Student: The target is an NHLP leader peptide family natural product from Paenibacillus.

Target sequence: MITVPSDRENELREQVIEKAWADSAFRLHLLTDPKAAILKEFGIDIPAEFNLKVLEETDDTFYLVLPKKPDDKDSLTSQVCVPRW

Starting antibody Fv: VH: EVQLQESGPSLVKPSQTLSLTCSVTGDSVTFFKWSWIRKFPGNKLEYMGYIMFNGDTYYHPSLKSRISITRDTSKNQYYLQLNSVTTEDTATYYCARDNLYYWGQGTSVTVSS VL: DIVLTQSPATLSVTPGDSVSLSCRASQSISKNLHWYQQKSHESPRLLIKYATLRASGIPSRFSGSGSGTDFTLSINSVETEDFGMYFCQQNYDSPYTFGGGTKLEIK

The predicted pose of the binder on its target:
């Protein structure tokens, strides 16, 4: 399993966000079909067993993301095959 | 930090194939988009094309019949091949990582008999 | 192809002057317009991404504006290190294209 270093994941996330701010067609595609938008623009193929949800914040709406609760196996190092955004 | 360096011949004869290598350190060529750009005499820049995460490529339509961008992930390198060159292909060639924060130093290529 | 037209071709100024460089696209490109500086014997350097966002480490005297077809790079109080070539570039649609450049030179 290939891992993406965390600073590269942050760089990729920034590129996606900046593109979405600058390009309304990409932004619409990202909001409606995020896996297809990311594949087309960046060539990243997110496996079918994973879901990606894109949420757009507003001036009065913010999101608290609750990560999956770790279990005992998660105290060991694990690898992720896709960027974690 | 991320470094890119172009290498290849400085002189190529017309009708031959120009082959350039970009050696990358500090990053993996399997991430981001990796581009080739050239600057002609007279300071005109041309975005030739790129290779991205999954190996898909995009090329300038005027070059599409003669250009190939490939990579070797085991060597962390990517390549430009430009077939059937003419004197109009004389330029400084740059490799760069998109969003073009990182550029190679450029390599000057002259196409001449 | 999307054509980017930069004007003027040459701009002669004294250090301390404030200047504006124009880039005009042949069709709307939203904010997919980027500005680069290239000094003699150097590689291009990204200044402004997506029309208005300064790249990391770029001094605040550089700013960008515009959307659609008309874009401007502004340099407030030009410094001696700012002389060189300036290019705009679009990544809205393939093929990606550059403008013809504006040379900023000392008067």
């Amino acid at each position: 399993m290939i891992t993406v270093p965390s600073d590269r994941e942050n760089e990729l996330r920034e590129q996606v966000i900046e593109k979405a701010w600058a390009d309304s067609a990409f932004r619409l595609h990202l909001l409606t079909d995020p896996k297809a938008a990311i594949l087309k623009e960046f060539g990243i193929d997110i496996p079918a067993e994973f879901n990606l949800k894109v949420l757009e914040e507003t001036d009065d709406t913010f999101y608290l993301v609750l990560p999956k609760k770790p279990d005992d196996k998660d105290s060991l190092t694990s690898q992720v095959c896709v960027p974690r955004w | 930090e991320v470094q890119l360096q172009e290498s290849g011949p400085s002189l190529v004869k017309p009708s031959q194939t120009l082959s350039l290598t970009c050696s990358v350190t500090g990053d993996s060529v399997t991430f981001f988009k990796w581009s080739w750009i050239r600057k002609f005499p007279g300071n005109k820049l041309e975005y030739m094309g790129y290779i991205m995460f999954n190996g898909d490529t995009y090329y300038h339509p005027s070059l599409k019949s003669r250009i190939s961008i490939t990579r070797d992930t085991s060597k962390n390198q990517y390549y430009l091949q430009l077939n059937s060159v003419t004197t109009e292909d004389t330029a400084t060639y740059y490799c760069a990582r998109d969003n073009l924060y990182y550029w190679g130093q450029g390599t000057s290529v002259t196409v001449s008999s | 192809d999307i054509v980017l037209t930069q004007s003027p071709a040459t701009l002669s100024v004294t250090p301390g002057d404030s200047v504006s460089l124009s880039c005009r696209a042949s069709q709307s490109i939203s904010k997919n317009l980027h500005w680069y500086q290239q000094k003699s014997h150097e590689s291009p350097r990204l200044l402004i991404k997506y029309a208005t966002l300064r790249a990391s480490g770029i001094p605040s005297r550089f700013s960008g504006s515009g959307s659609g077809t008309d874009f401007t790079l502004s340099i407030n109080s030009v410094e001696t290190e700012d002389f060189g070539m300036y290019f705009c570039q679009q990544n809205y649609d393939s093929p990606y294209t550059f403008g013809g450049g504006t040379k900023l030179e000392i008067k």

The complexes are modeled, so every structure and binding outcome here is a prediction rather than a measurement.

For the first round, numbering each chain sequentially, I claim that H:F32Y makes a better binder than the starting design. Agree or disagree?

Tutor: Disagree; it is predicted to bind worse. H:Phe32, in CDR-H1, rests against the target's Arg8, Glu11, Leu12 and Gln15, along a helix. The tyrosine variant has no reliable pose, so I can only suggest that the added hydroxyl fits poorly there.

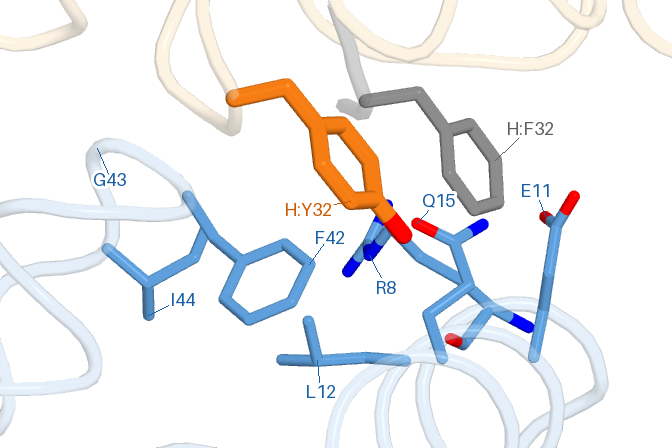
H:F32Y near target Arg8, Glu11, Leu12 and Gln15, with the old side chain gray, the new one orange and the target's residues blue. Only one of the repeated predictions is pictured each time, with dashes for its possible hydrogen bonds; the text follows the consensus of the predictions, so the two can differ.

Student: Compared with the working design, does L:N91D improve binding?

Tutor: No, predicted binding is on a par, so we keep asparagine. L:Asn91, in CDR-L3, makes a backbone hydrogen bond to the target's Lys19. Aspartate only grazes that lysine, and L:Asn32 loses its hydrogen bonds to target Lys19 and Asp23. A favorable charge near the lysine may offset those losses.

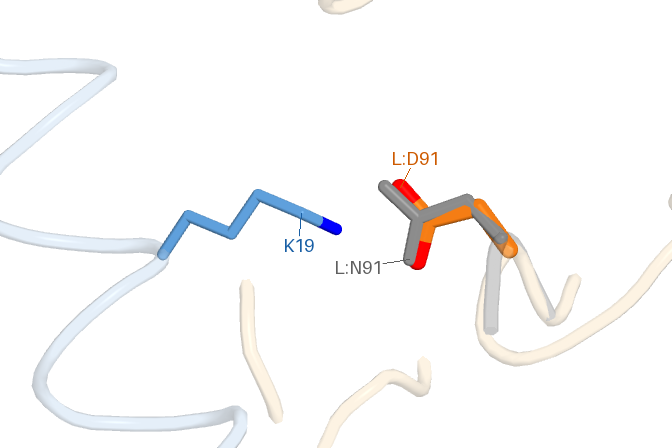
L:N91D beside target Lys19.

Student: If we introduce H:D27Y, should we expect an improvement?

Tutor: No, expect a decline. H:Asp27, in CDR-H1, lies against the target's Arg8 and forms a salt bridge with it. The variant cannot be placed with confidence, but losing that charge pair is a likely cost.

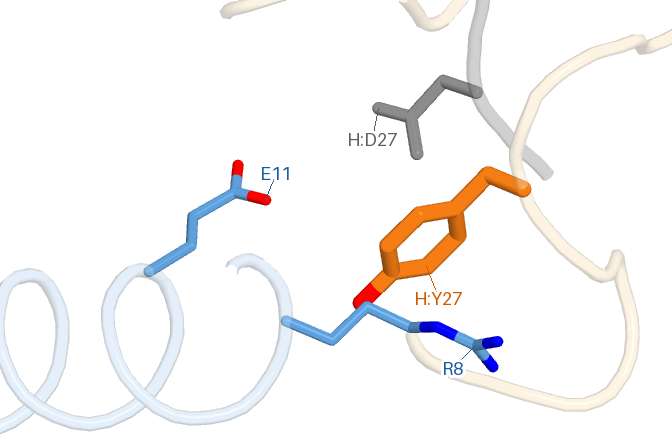
H:D27Y with target Arg8 and Glu11.

Student: Would the antibody bind better or worse after L:K49L?

Tutor: Far worse, according to the prediction. L:Lys49 is a framework residue, yet it touches the target's Glu18 and makes a salt bridge to it. No trustworthy pose emerges with leucine, which presumably leaves that carboxylate without its partner.

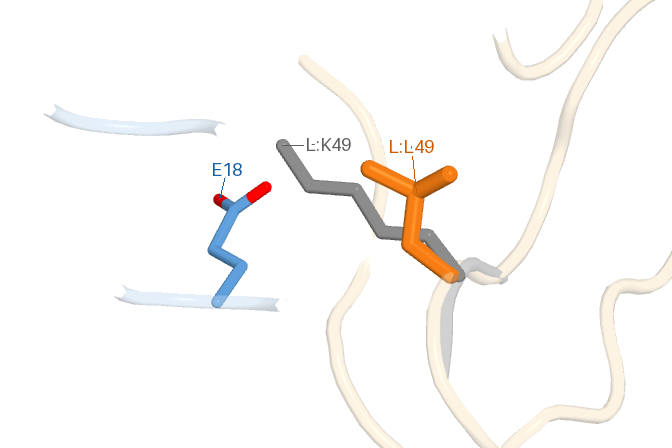
L:K49L near target Glu18, with the variant laid onto the earlier design's pose.

Student: What affinity change is expected from L:S30N together with L:Y92I?

Tutor: A predicted increase, and both join the working design. In CDR-L1, L:Ser30 only brushes the target's Ala22, Asp23 and Ser24, whereas asparagine hydrogen-bonds to Asp23. In CDR-L3, L:Tyr92 leans on that same aspartate, while isoleucine makes just slight contact with it and Lys19.

The heavy chain shifts too: H:Phe31 gains contact with target Arg8 and leaves Pro5, while H:Gly26 loses its backbone hydrogen bond to Arg8 and H:Asp27 its packing there. The new hydrogen bond may help, but the mutations arrive together, so neither can take the credit.

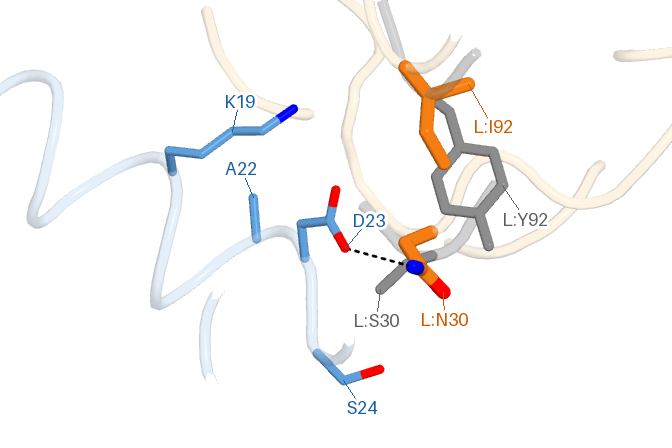
L:S30N and L:Y92I with target Lys19, Ala22, Asp23 and Ser24.

Student: Is L:L53E deleterious to binding?

Tutor: Yes, severely so in the prediction. L:Leu53, in CDR-L2, sits against the target's Glu18. The variant has no dependable pose, though putting one carboxylate beside another would plausibly cause repulsion.

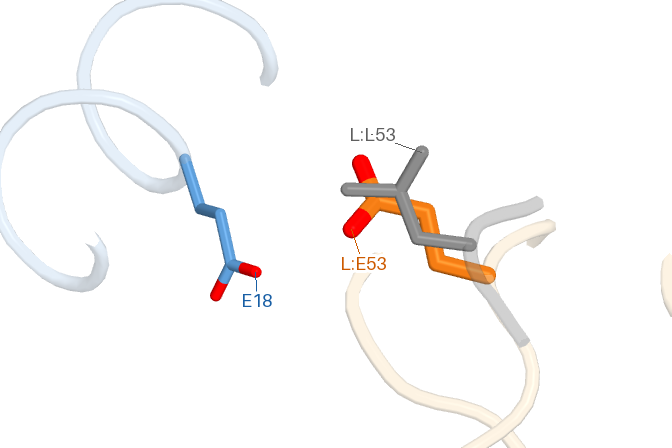
L:L53E beside target Glu18.

Student: My claim is that H:F53W beats the working design. Do you agree?

Tutor: I disagree; modeled binding is weaker. H:Phe53, in CDR-H2, contacts Gly43 and Ile44 in a target loop. Tryptophan reaches Leu39, Gly43 and Asp45 and hydrogen-bonds to the Gly43 backbone, but it gives up Ile44, and H:Phe32 comes away from target Glu11. The larger ring may disturb the fit by more than its new contacts repay.

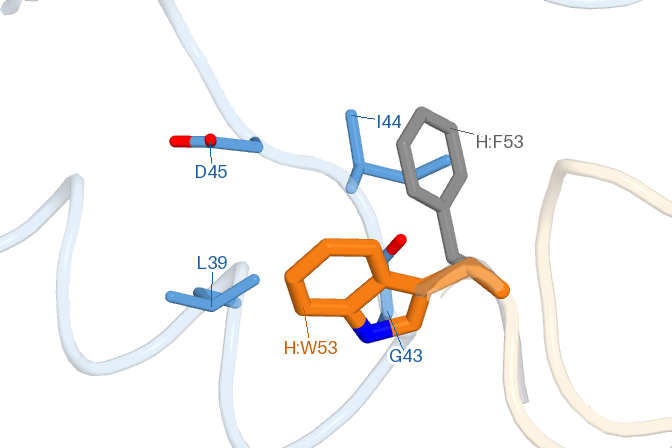
H:F53W with target Leu39, Gly43, Ile44 and Asp45, the old binder laid onto the new pose.

Student: Does H:F53V improve on the working design?

Tutor: Yes, predicted binding improves, and valine is carried forward. It lets go of the target's Gly43 but keeps the hydrophobic contact with Ile44, while L:Asn30 now settles against target Asp23. A compact aliphatic side chain may let the whole antibody seat better than a ring does.

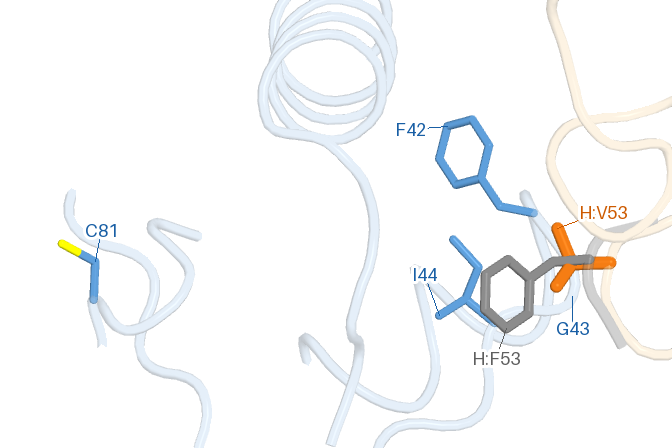
H:F53V with target Phe42, Gly43, Ile44 and Cys81.

Student: Should we expect a gain from H:F32L?

Tutor: No, a decline is expected. In the working design, H:Phe32 spans the target's Arg8, Glu11 and Leu12. Leucine holds only Glu11, and H:Asn99 loses contact with target Gln15. Since tyrosine also fares worse, the site seems to favor a broad ring without a polar tip.

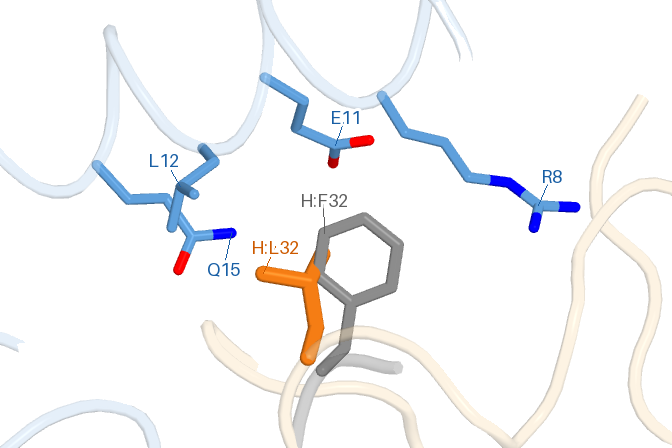
H:F32L against target Arg8, Glu11, Leu12 and Gln15.

Student: Is binding better or worse with H:K33H and H:M52S together?

Tutor: Much worse, the modeling suggests. H:Lys33, in CDR-H1, makes a salt bridge to the target's Glu41 and a hydrogen bond to its backbone. Histidine instead touches Phe42 and hydrogen-bonds to the backbones of Phe42 and Gly43. H:Met52, in CDR-H2, covers those two residues, whereas serine scarcely reaches Gly43.

Elsewhere, H:Asp27 regains packing on target Arg8, but H:Phe32 loses Leu12 and H:Asn99 loses Gln15. The missing salt bridge and the reduced hydrophobic cover are both plausible causes, and this round cannot separate them.

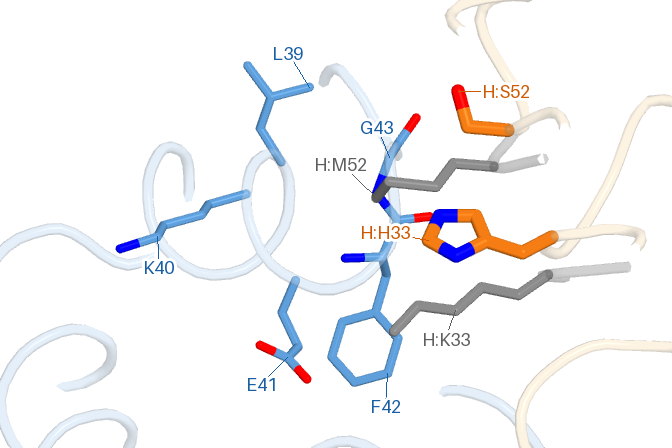
H:K33H and H:M52S along target residues Leu39 to Gly43.

Student: How is affinity expected to change with L:Y50K?

Tutor: A large decrease is predicted. L:Tyr50, in CDR-L2, lies across the target's Glu18, Lys19 and Ala22. Lysine might seem a partner for Glu18, but the variant yields no convincing pose. Losing the ring's broad surface probably matters more.

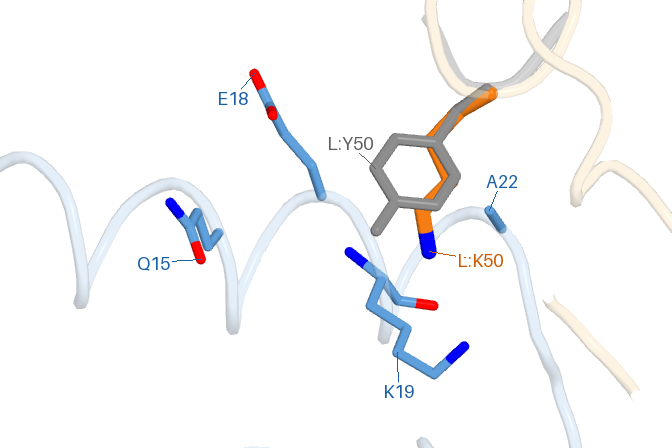
L:Y50K near target Gln15, Glu18, Lys19 and Ala22, with the variant laid onto the earlier design's pose.

Student: Does L:N30E harm binding?

Tutor: No, it is predicted to help, and it enters the working design. L:Asn30 rests on the target's Asp23. Glutamate keeps that contact and extends to Ser24, hydrogen-bonding to both its side chain and its backbone. H:Lys33 also gains contact with target Phe42, and H:Val53 forms a backbone-to-backbone hydrogen bond with that residue. These gains apparently outweigh having a like charge close to Asp23.

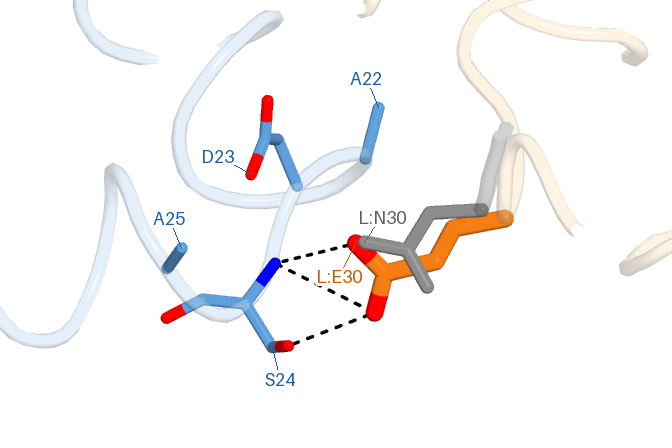
L:N30E with target Ala22, Asp23, Ser24 and Ala25.

Student: I claim H:V53I is a better binder than the working design. Agree or disagree?

Tutor: Disagree; the two are predicted to be about equal, so valine stays. Isoleucine keeps the contact with the target's Ile44 and adds Leu12, but lacks valine's backbone hydrogen bond to Phe42. That looks like an even trade between two branched aliphatic residues.

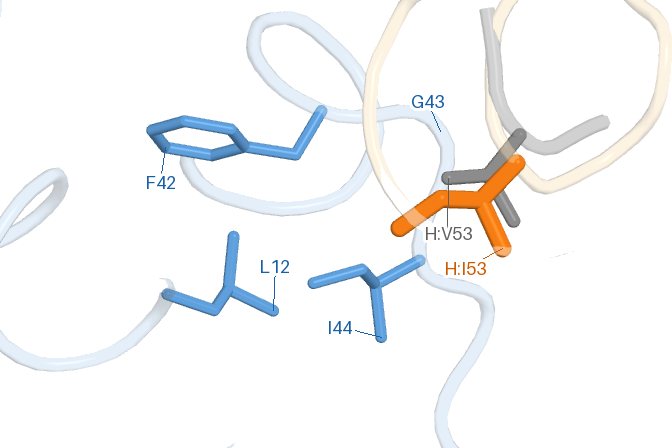
H:V53I with target Leu12, Phe42, Gly43 and Ile44.

Student: Compared with the working design, does L:E30S bind more tightly?

Tutor: No, predicted binding declines, so glutamate remains. Serine only skims the target's Ala22 and Asp23, both hydrogen bonds to Ser24 disappear, and H:Lys33 loses contact with target Phe42. Removing the like charge is evidently not enough, which suggests that reaching Ser24 matters more.

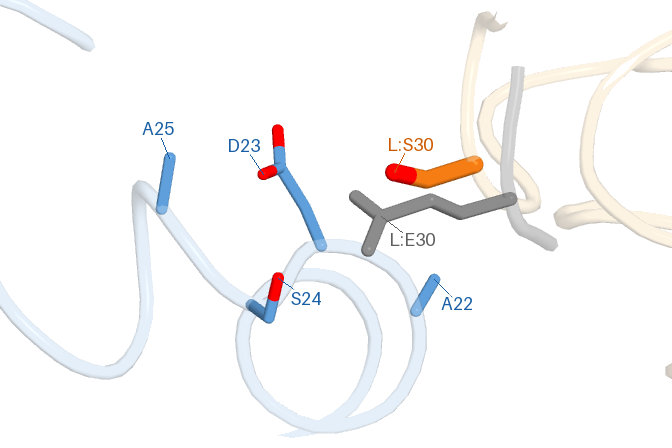
L:E30S with target Ala22, Asp23, Ser24 and Ala25.

Student: If we introduce L:Y50D, should the binder improve?

Tutor: No, expect a steep decline. Of the tyrosine's contacts with target Glu18, Lys19 and Ala22, aspartate keeps only Ala22, and it brings a negative charge near Glu18. L:Asn32 shifts its packing from target Asp23 to Ala22, and H:Val53 loses its backbone bond to Phe42. Repulsion may contribute, but since lysine also fares badly, the lost ring is the likelier common cause.

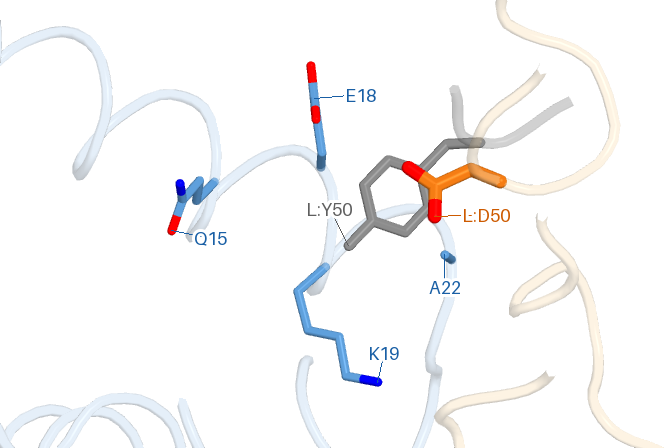
L:Y50D near target Gln15, Glu18, Lys19 and Ala22.

Student: Which design is best overall?

Tutor: The one carrying H:F53V, L:S30E and L:Y92I. It is predicted to bind far better than the start, with moderate confidence in the modeled interface.

Final sequence: VH: EVQLQESGPSLVKPSQTLSLTCSVTGDSVTFFKWSWIRKFPGNKLEYMGYIMVNGDTYYHPSLKSRISITRDTSKNQYYLQLNSVTTEDTATYYCARDNLYYWGQGTSVTVSS VL: DIVLTQSPATLSVTPGDSVSLSCRASQSIEKNLHWYQQKSHESPRLLIKYATLRASGIPSRFSGSGSGTDFTLSINSVETEDFGMYFCQQNIDSPYTFGGGTKLEIK

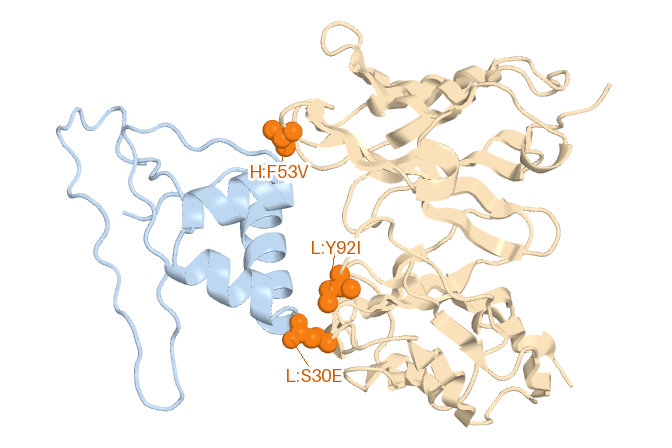
The whole final complex, with the target pale blue, the binder pale orange and the side chains that differ from the start as orange spheres.

Student: So what does this target want from a binder?

Tutor: The predictions favor opposite charges at its charged side chains: H:Asp27 for target Arg8 and L:Lys49 for Glu18. H:Lys33 pairs with Glu41 and H:Arg97 with Glu11, though the first is only changed alongside H:Met52 and the second is untested.

They also favor aromatic cover on the target's helical surface, with H:Phe32 over Arg8 and Glu11, and L:Tyr50 over Glu18, Lys19 and Ala22. Near target Ile44, H:53 does best as valine or isoleucine, next to H:Met52 on Phe42 and Gly43. At L:30, glutamate is preferred, apparently because it can hydrogen-bond to target Ser24.

What they disfavor is an acidic residue beside target Glu18, a bulky ring at H:53, replacing either H:Phe32 or L:Tyr50 with the alternatives tried, and giving up a salt bridge.